Mutating a minibinder against a PIN family toxin

The target was a toxin-antitoxin system PIN family toxin component from Cytophagales.

Target sequence: MNKVFLDTNVIIDLLAERSPFYEAIAQVTSLADRKIISILTSPISYTTSEYVLSKFEPKSSVIQKLRRFSIICKVTDANQETVDKSLFSDFPDFEDAVQYFCALQANCDVILSRNKQDFKKSELPIMTAEEYLLAFQSKSSKKS

Starting minibinder: GFSKEEEELLEKYMDLFDENYEDDGIDFFNYALSEVEAISPELAKEFKKRFFKRLKKRLFGDN

Here is the predicted structure of the unmutated complex.
Amino acid sequence: MNKVFLDTNVIIDLLAERSPFYEAIAQVTSLADRKIISILTSPISYTTSEYVLSKFEPKSSVIQKLRRFSIICKVTDANQETVDKSLFSDFPDFEDAVQYFCALQANCDVILSRNKQDFKKSELPIMTAEEYLLAFQSKSSKKS
Amino acid sequence: GFSKEEEELLEKYMDLFDENYEDDGIDFFNYALSEVEAISPELAKEFKKRFFKRLKKRLFGDN
Repeated sequence: MNKVFLDTNVIIDLLAERSPFYEAIAQVTSLADRKIISILTSPISYTTSEYVLSKFEPKSSVIQKLRRFSIICKVTDANQETVDKSLFSDFPDFEDAVQYFCALQANCDVILSRNKQDFKKSELPIMTAEEYLLAFQSKSSKKS
Repeated sequence: GFSKEEEELLEKYMDLFDENYEDDGIDFFNYALSEVEAISPELAKEFKKRFFKRLKKRLFGDN
């Protein structure tokens, strides 16, 4: 089963229904809901998502969305090792570094992000949600 | 709006999505979208709107 790490912006695309990105991430999320893949994210994605979404919706509504999402999405650990590796990395953005090392520690197979430049040094494949979905759909069509 | 035949087709595809969600919702989406696109771009736009409204309800439980 593929373990797919979602960066914070991809989660916000889903929960805020941001056009044109929503459709792909909604369908990827449905793959996890149906247990075809696993989606994972870091604890910091939840705090950032709550902060961003609460500017546009009541906090109770945002927490309800996050509760529903957490039934489908797994949360990685974030610990001393992930922080230490992040601090010694050359990532341009520290939050992205923490996410990356959380994904590695959780043995994720791919990171979904719209900001591939932020993950340029990644040992993991970096894809947009749309790229991941198209690769998945193309593979399914070929086999039939 | 849409003709009676077009509305019936949209509802047929929404029912099929609901009935087959656990099996192959993504291959179904591609098939159904291509069928409605062949009829008109306006029907395809409405199909996507209804499909993602239903998908949102399944993922998050709200309308």

All structures and binding outcomes here came from computation, not experiment.

The predicted binding outcome for D27A was a wash against the template, meaning the best design so far. This binder loop position only grazed the target, near S140 as aspartate and Q137 as alanine, so there was probably little to lose. The starting design stayed the template.

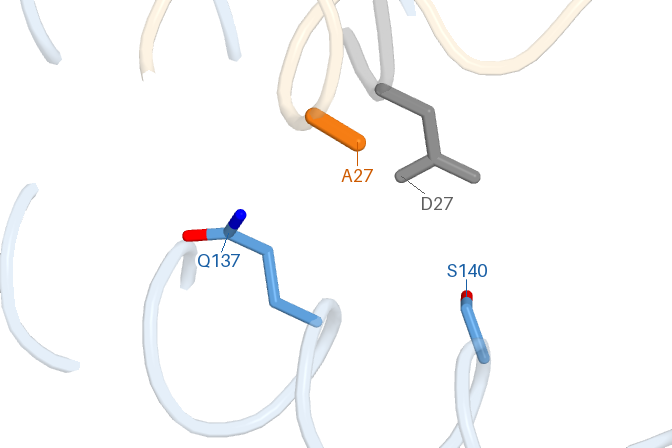
D27A near target Q137 and S140, with the old side chain gray, the new one orange and target residues blue. The close-ups each come from a single predicted structure, whose polar contacts are dashed; some don't hold up in repeat predictions, and the text doesn't count them.

D24N with I26V made the binder superior to the template in predicted binding. In the binder's loop, D24 had only brushed target R34, whereas N24 formed a backbone hydrogen bond with it. I26 had rested against target L31 and Q137; the smaller V26 met F136 and made a backbone hydrogen bond to Q137. The loop may have seated more closely, though neither mutation could be credited alone. Both were carried forward.

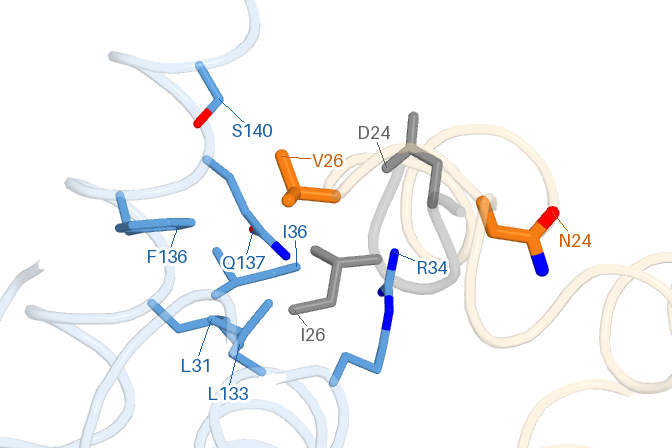
D24N and I26V among target residues including L31, R34, F136 and Q137.

The binder bearing E22M outperformed the template in the predictions. In the binder's first helix, E22 had hardly reached target R34, while M22 lay against it and added a backbone hydrogen bond. Methionine's flexible, nonpolar chain plausibly suited the hydrocarbon stretch of the arginine. This variant became the template.

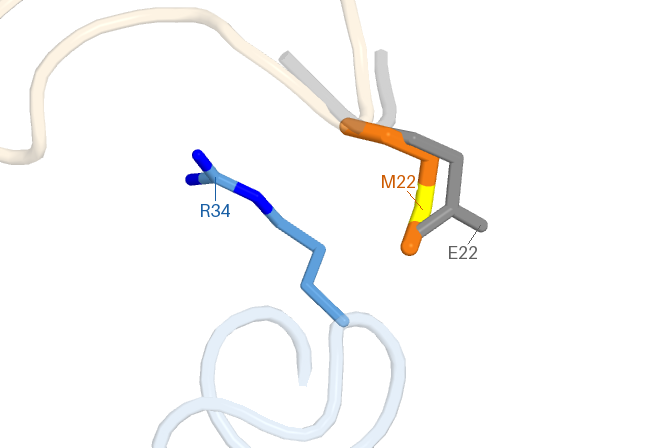
E22M beside target R34.

F17Y with Y21P, both in the first helix, sent predicted binding sharply downward. Binder Y21 had nestled against target S30, D33 and R34, hydrogen bonding to D33 and, through the backbone, to R34. P21 merely skimmed R34, and binder M22 and N24 lost their hold on it too. Y17 gained a hydrogen bond to R34 that F17 had lacked, but the pair was dropped.

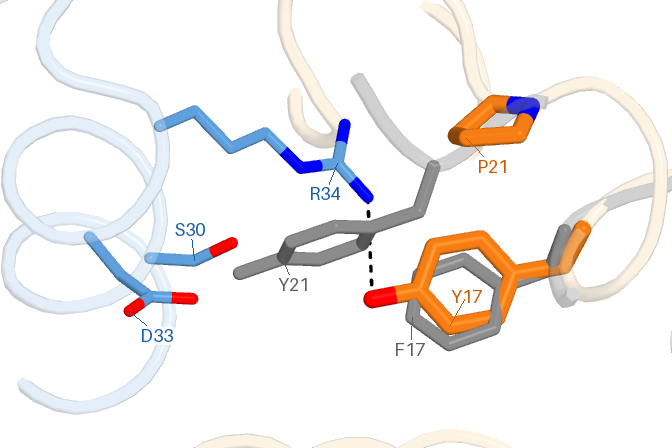
F17Y and Y21P with target S30, D33 and R34.

Once Y21P was made alone, the modelled interaction was severely undermined. The tyrosine's contacts again vanished, binder M22 and N24 loosened from target R34, and binder R58 ended up near that like charge. Proline has neither an aromatic ring nor a hydroxyl and can distort a helix, which probably explained why this mutation was enough for a large loss.

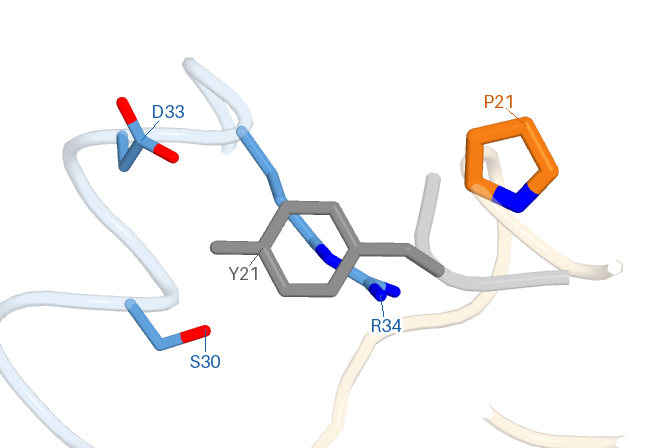
Y21P facing target S30, D33 and R34.

Against the template, L10V with D27A likely lost on binding, by a wide computed margin. Position 10, in the binder's first helix, stayed off the target, and A27 made only a glancing new contact with target Q137. Yet binder V26 lost its contact with target F136 and its backbone hydrogen bond to Q137. Valine's poorer fit in helices might have shifted the fold, but the cause was not isolated.

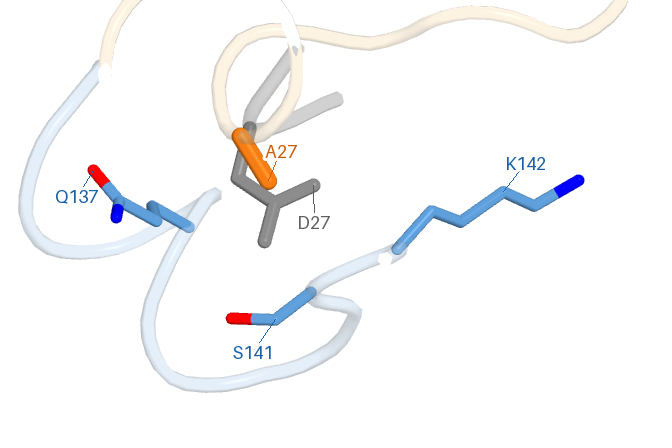
D27A with target Q137, S141 and K142.

The predicted outcome for F17Y with G25P was a draw. Binder position 17 stayed clear of the target, while proline brought loop position 25, previously uninvolved, against target S30, L31 and R34. Binder N20 and D23 gained hydrogen bonds to R34, but Y21 lost its bonds to target D33 and R34. The gains and losses apparently cancelled, and the template stood.

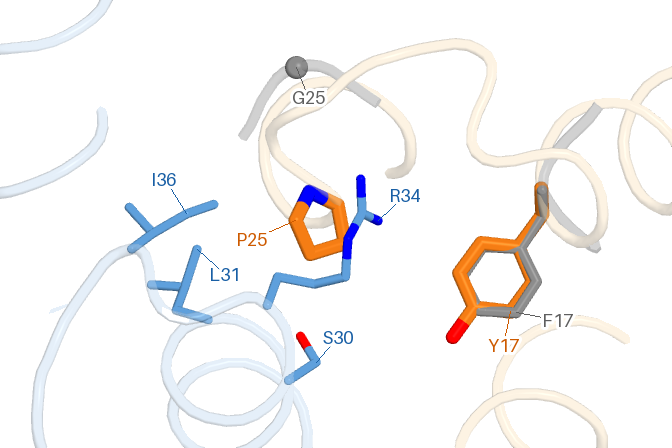
G25P and F17Y near target S30, L31, R34 and I36, with the old binder laid onto the new pose.

E11D with V36T presumably made the binder inferior to the template in binding. Neither position, in the binder's first and second helices respectively, engaged the target before or after, although binder V26 lost its backbone hydrogen bond to target Q137. Aspartate and threonine are weak helix formers, so the effect may have been indirect.

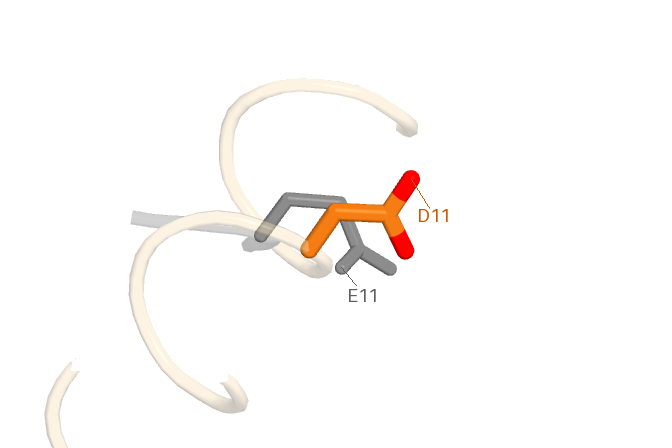
E11D, with no target residue close enough to draw.

The binder bearing D27A and Y31D was predicted to underperform the template. Neither the loop position nor position 31, in the second helix, held a lasting target contact in either form, but the backbone bond from binder V26 to target Q137 again disappeared. Trading an aromatic ring for a charge could have unsettled the binder's own core, though the contacts could not establish that.

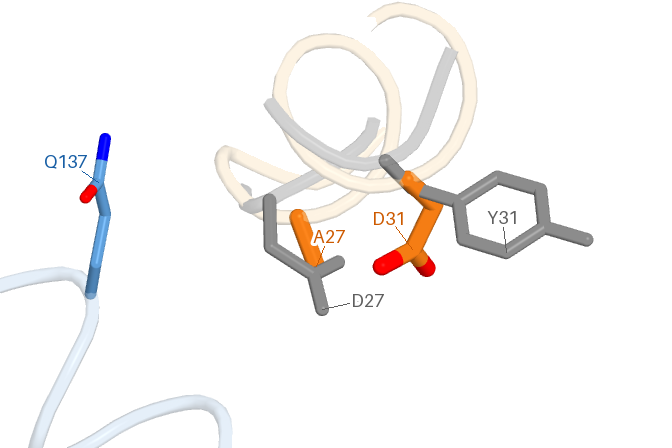
D27A and Y31D near target Q137.

For M22E with D27A, the direction of predicted binding was steeply downward. The restored glutamate gave up methionine's close fit and backbone hydrogen bond with target R34, while position 27 stayed off the target. Binder V26 also lost its F136 contact and Q137 hydrogen bond on the target. This agreed with the earlier benefit of methionine, although D27A may have contributed.

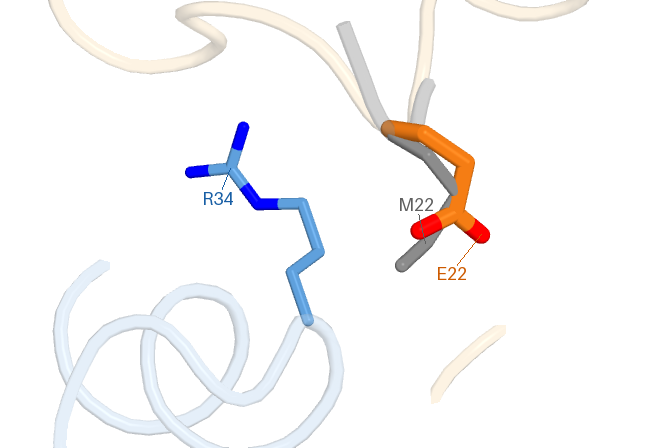
M22E next to target R34.

With Y21P and D23E made in the first helix, the modelled interaction was greatly weakened. P21 kept a backbone hydrogen bond to target R34, E23 formed one where D23 had been marginal, and binder R58 gained a salt bridge to target D33. But the tyrosine's side-chain contacts were gone, and binder N24 and V26 lost their backbone bonds. The new polar contacts seemingly could not replace these.

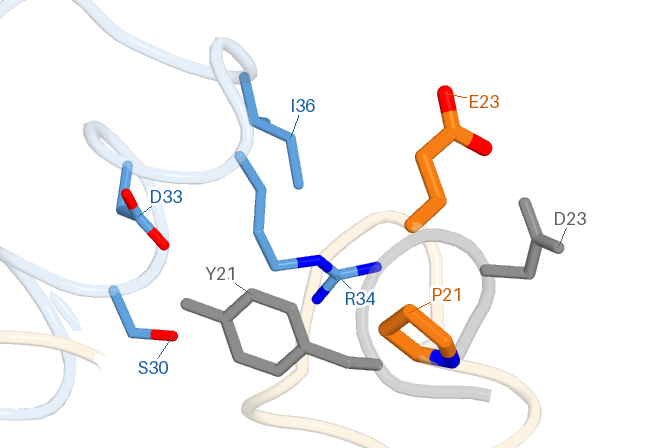
Y21P and D23E with target S30, D33, R34 and I36.

Y21P with F60L lost heavily to the template on predicted binding. Binder F60, in the third helix, had sat against target L14, L15 and F69, with a backbone hydrogen bond to R68. The variant could not be placed reliably on the target, so its contacts were unknown. Since Y21P alone had produced a large loss, this said little about leucine.

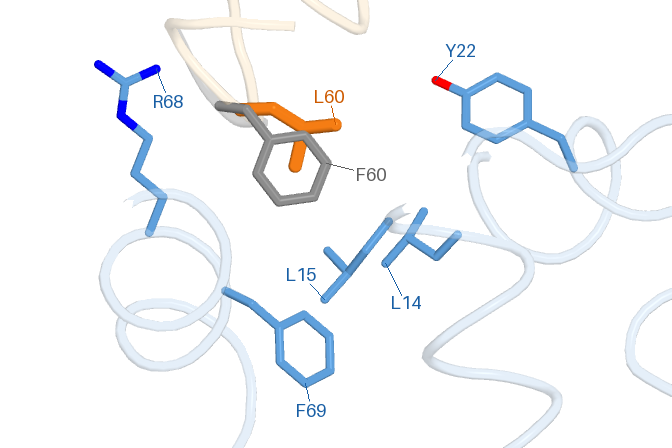
F60L near target L14, L15, Y22, R68 and F69, with the variant laid onto the earlier design's pose.

The computed binding outcome for F17Y alone was a loss. Neither ring kept up a contact with the target, so the contacts did not explain it. In hindsight, G25P may have offset this cost when the two together matched the template.

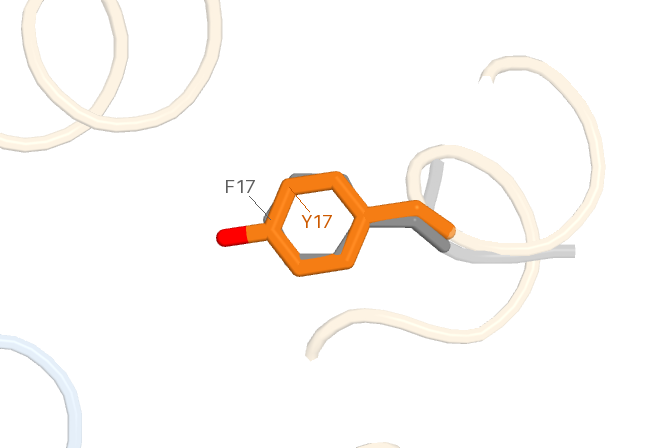
F17Y, with no target residue within drawing range.

D23V with F60W left the binder far inferior to the template in predicted binding. V23 lost the aspartate's faint contact with target R34. W60 kept the phenylalanine's contacts with target L14, L15 and F69 and the backbone bond to R68, and also leaned on R68. Meanwhile, binder V26 lost its bond to target Q137. Either the bulkier ring or a valine in the first helix could have been responsible.

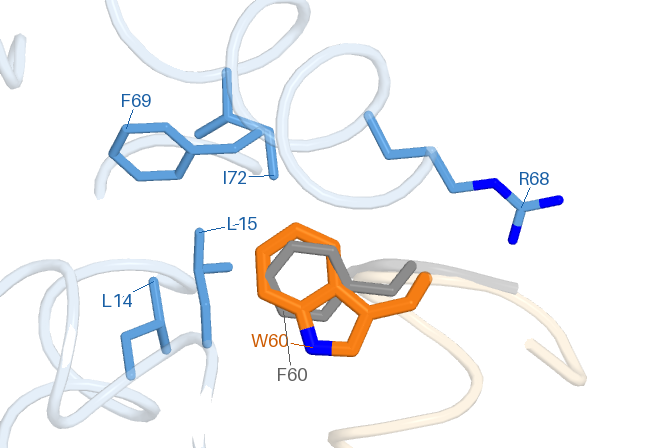
F60W among target L14, L15, R68, F69 and I72.

The binder bearing K48Y and K56D performed far below the template in the predictions, and its position on the target was uncertain. These third-helix lysines had formed salt bridges, K48 with target E23 and K56 with target E17. Tyrosine removed one positive charge and aspartate reversed the other, probably a poor match for these acidic partners. The pair was discarded.

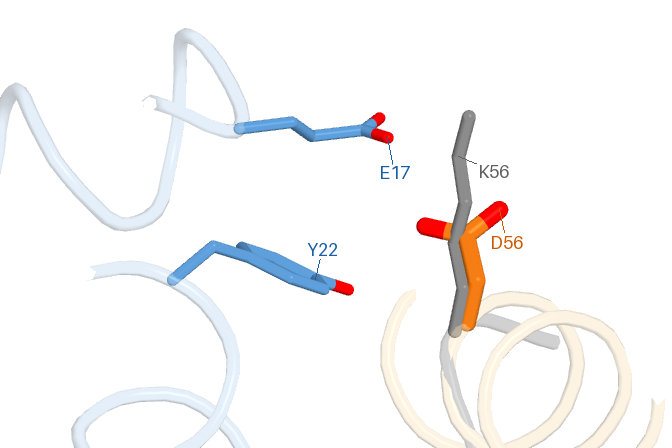
K56D near target E17 and Y22, with the variant laid onto the earlier design's pose.

For N30L with G61W, predicted binding fell sharply, and no dependable bound arrangement emerged. Binder N30, in the second helix, had hydrogen bonded to target Q137, which a leucine side chain cannot do. G61, just past the third helix, had lightly brushed target R68, and tryptophan may have been too bulky there. Their separate effects remained unknown.

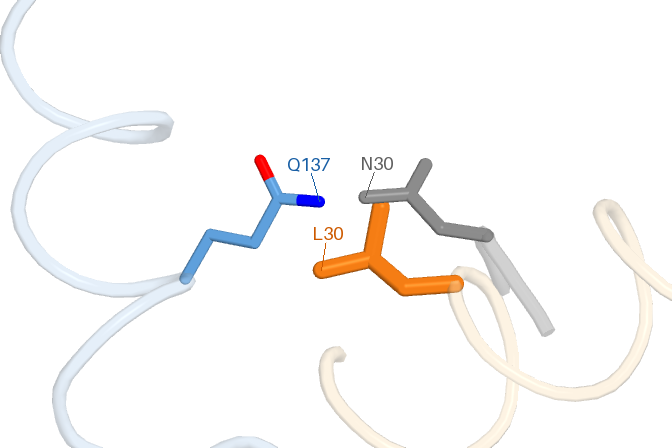
N30L beside target Q137.

Once D62E was made, the modelled interaction was preserved at about the template's level. This position in the binder's tail did not engage the target with either acid, so an extra methylene presumably mattered little. The template was retained.

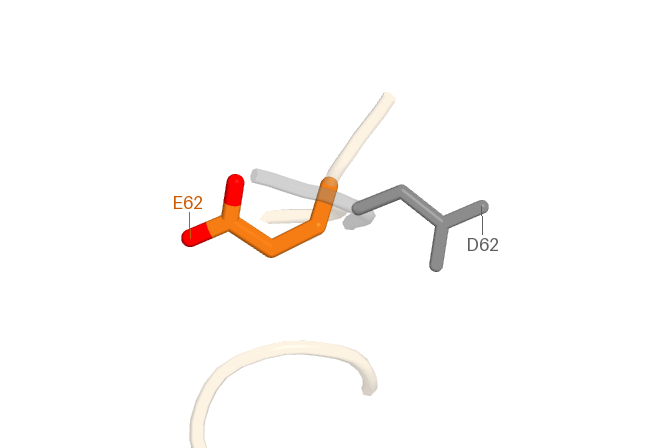
D62E, with no target residue near enough to show.

Against the template, V26Q with F52H was predicted to lose badly, and its placement was unreliable. Binder V26 had fitted against target L31, F136 and Q137, while F52, in the third helix, had covered target Y22, E23, A26 and Q27. Both mutations put polar groups where nonpolar side chains had been, a plausible reason for the loss.

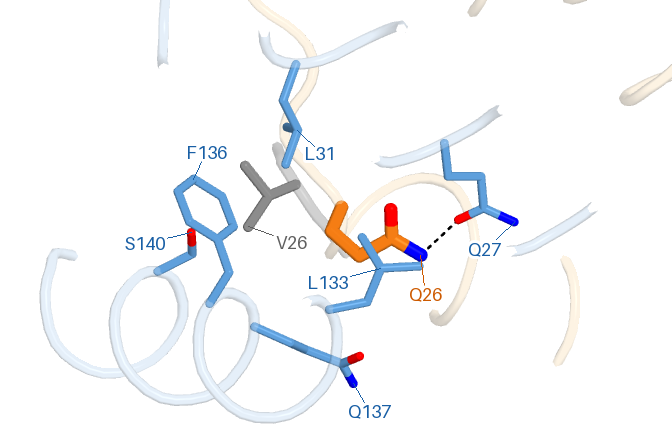
V26Q among target residues including L31, F136 and Q137.

The predicted outcome for F52D with L59H was a large loss, with no trustworthy model of the complex. Aspartate replaced the binder's aromatic ring with a negative charge near target E23. Histidine replaced a third-helix leucine that had lain against target T29, S30, D33 and I72. Together they probably spoiled that helix's nonpolar face.

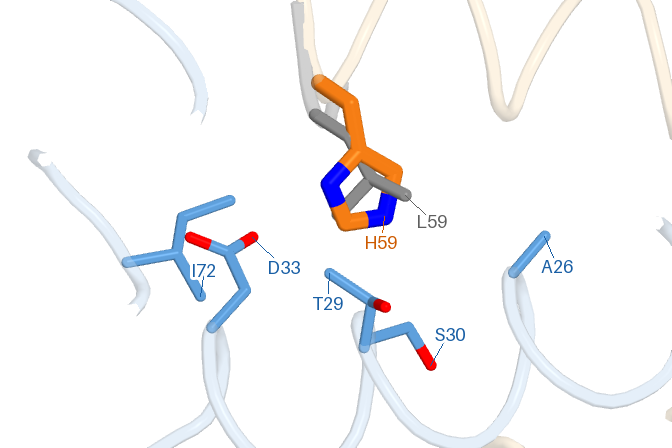
L59H near target A26, T29, S30, D33 and I72, with the variant laid onto the earlier design's pose.

The best design overall carried E22M, D24N and I26V. It was predicted to bind far better than the starting design, with a confidently modelled interface.

Final minibinder: GFSKEEEELLEKYMDLFDENYMDNGVDFFNYALSEVEAISPELAKEFKKRFFKRLKKRLFGDN

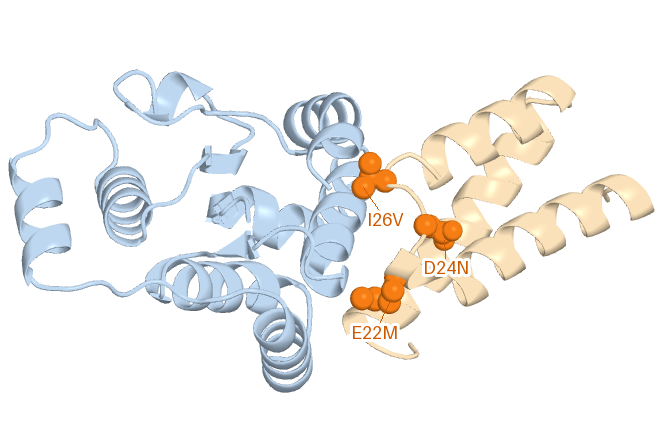
The final complex, with the target pale blue, the binder pale orange and side chains differing from the start as orange spheres.

Around target S30, D33 and R34, the predictions favored binder Y21, with its ring and hydrogen-bonding hydroxyl, and methionine over glutamate at position 22. These had the clearest support, from single mutations. In the loop they favored N24 and a small, nonpolar V26 as a pair, making backbone bonds to target R34 and Q137. The second helix contributed F29 against target Q27 and a polar N30 bonded to Q137.

Along the third helix, the predictions favored keeping nonpolar F52, L55 and L59 against the target surface running from Y22 to D33, F60 against target L14, L15 and F69, and positive K48 and K56 opposite target E23 and E17. That evidence came from modelled contacts and paired mutations, so individual contributions were less certain.

The predictions argued against proline at binder position 21, tyrosine alone at 17, and combinations that made the nonpolar contacts polar or removed the lysine charges. They also counselled care away from the interface, since several variants mutated there lost the backbone bond between binder V26 and target Q137 and fell in predicted binding.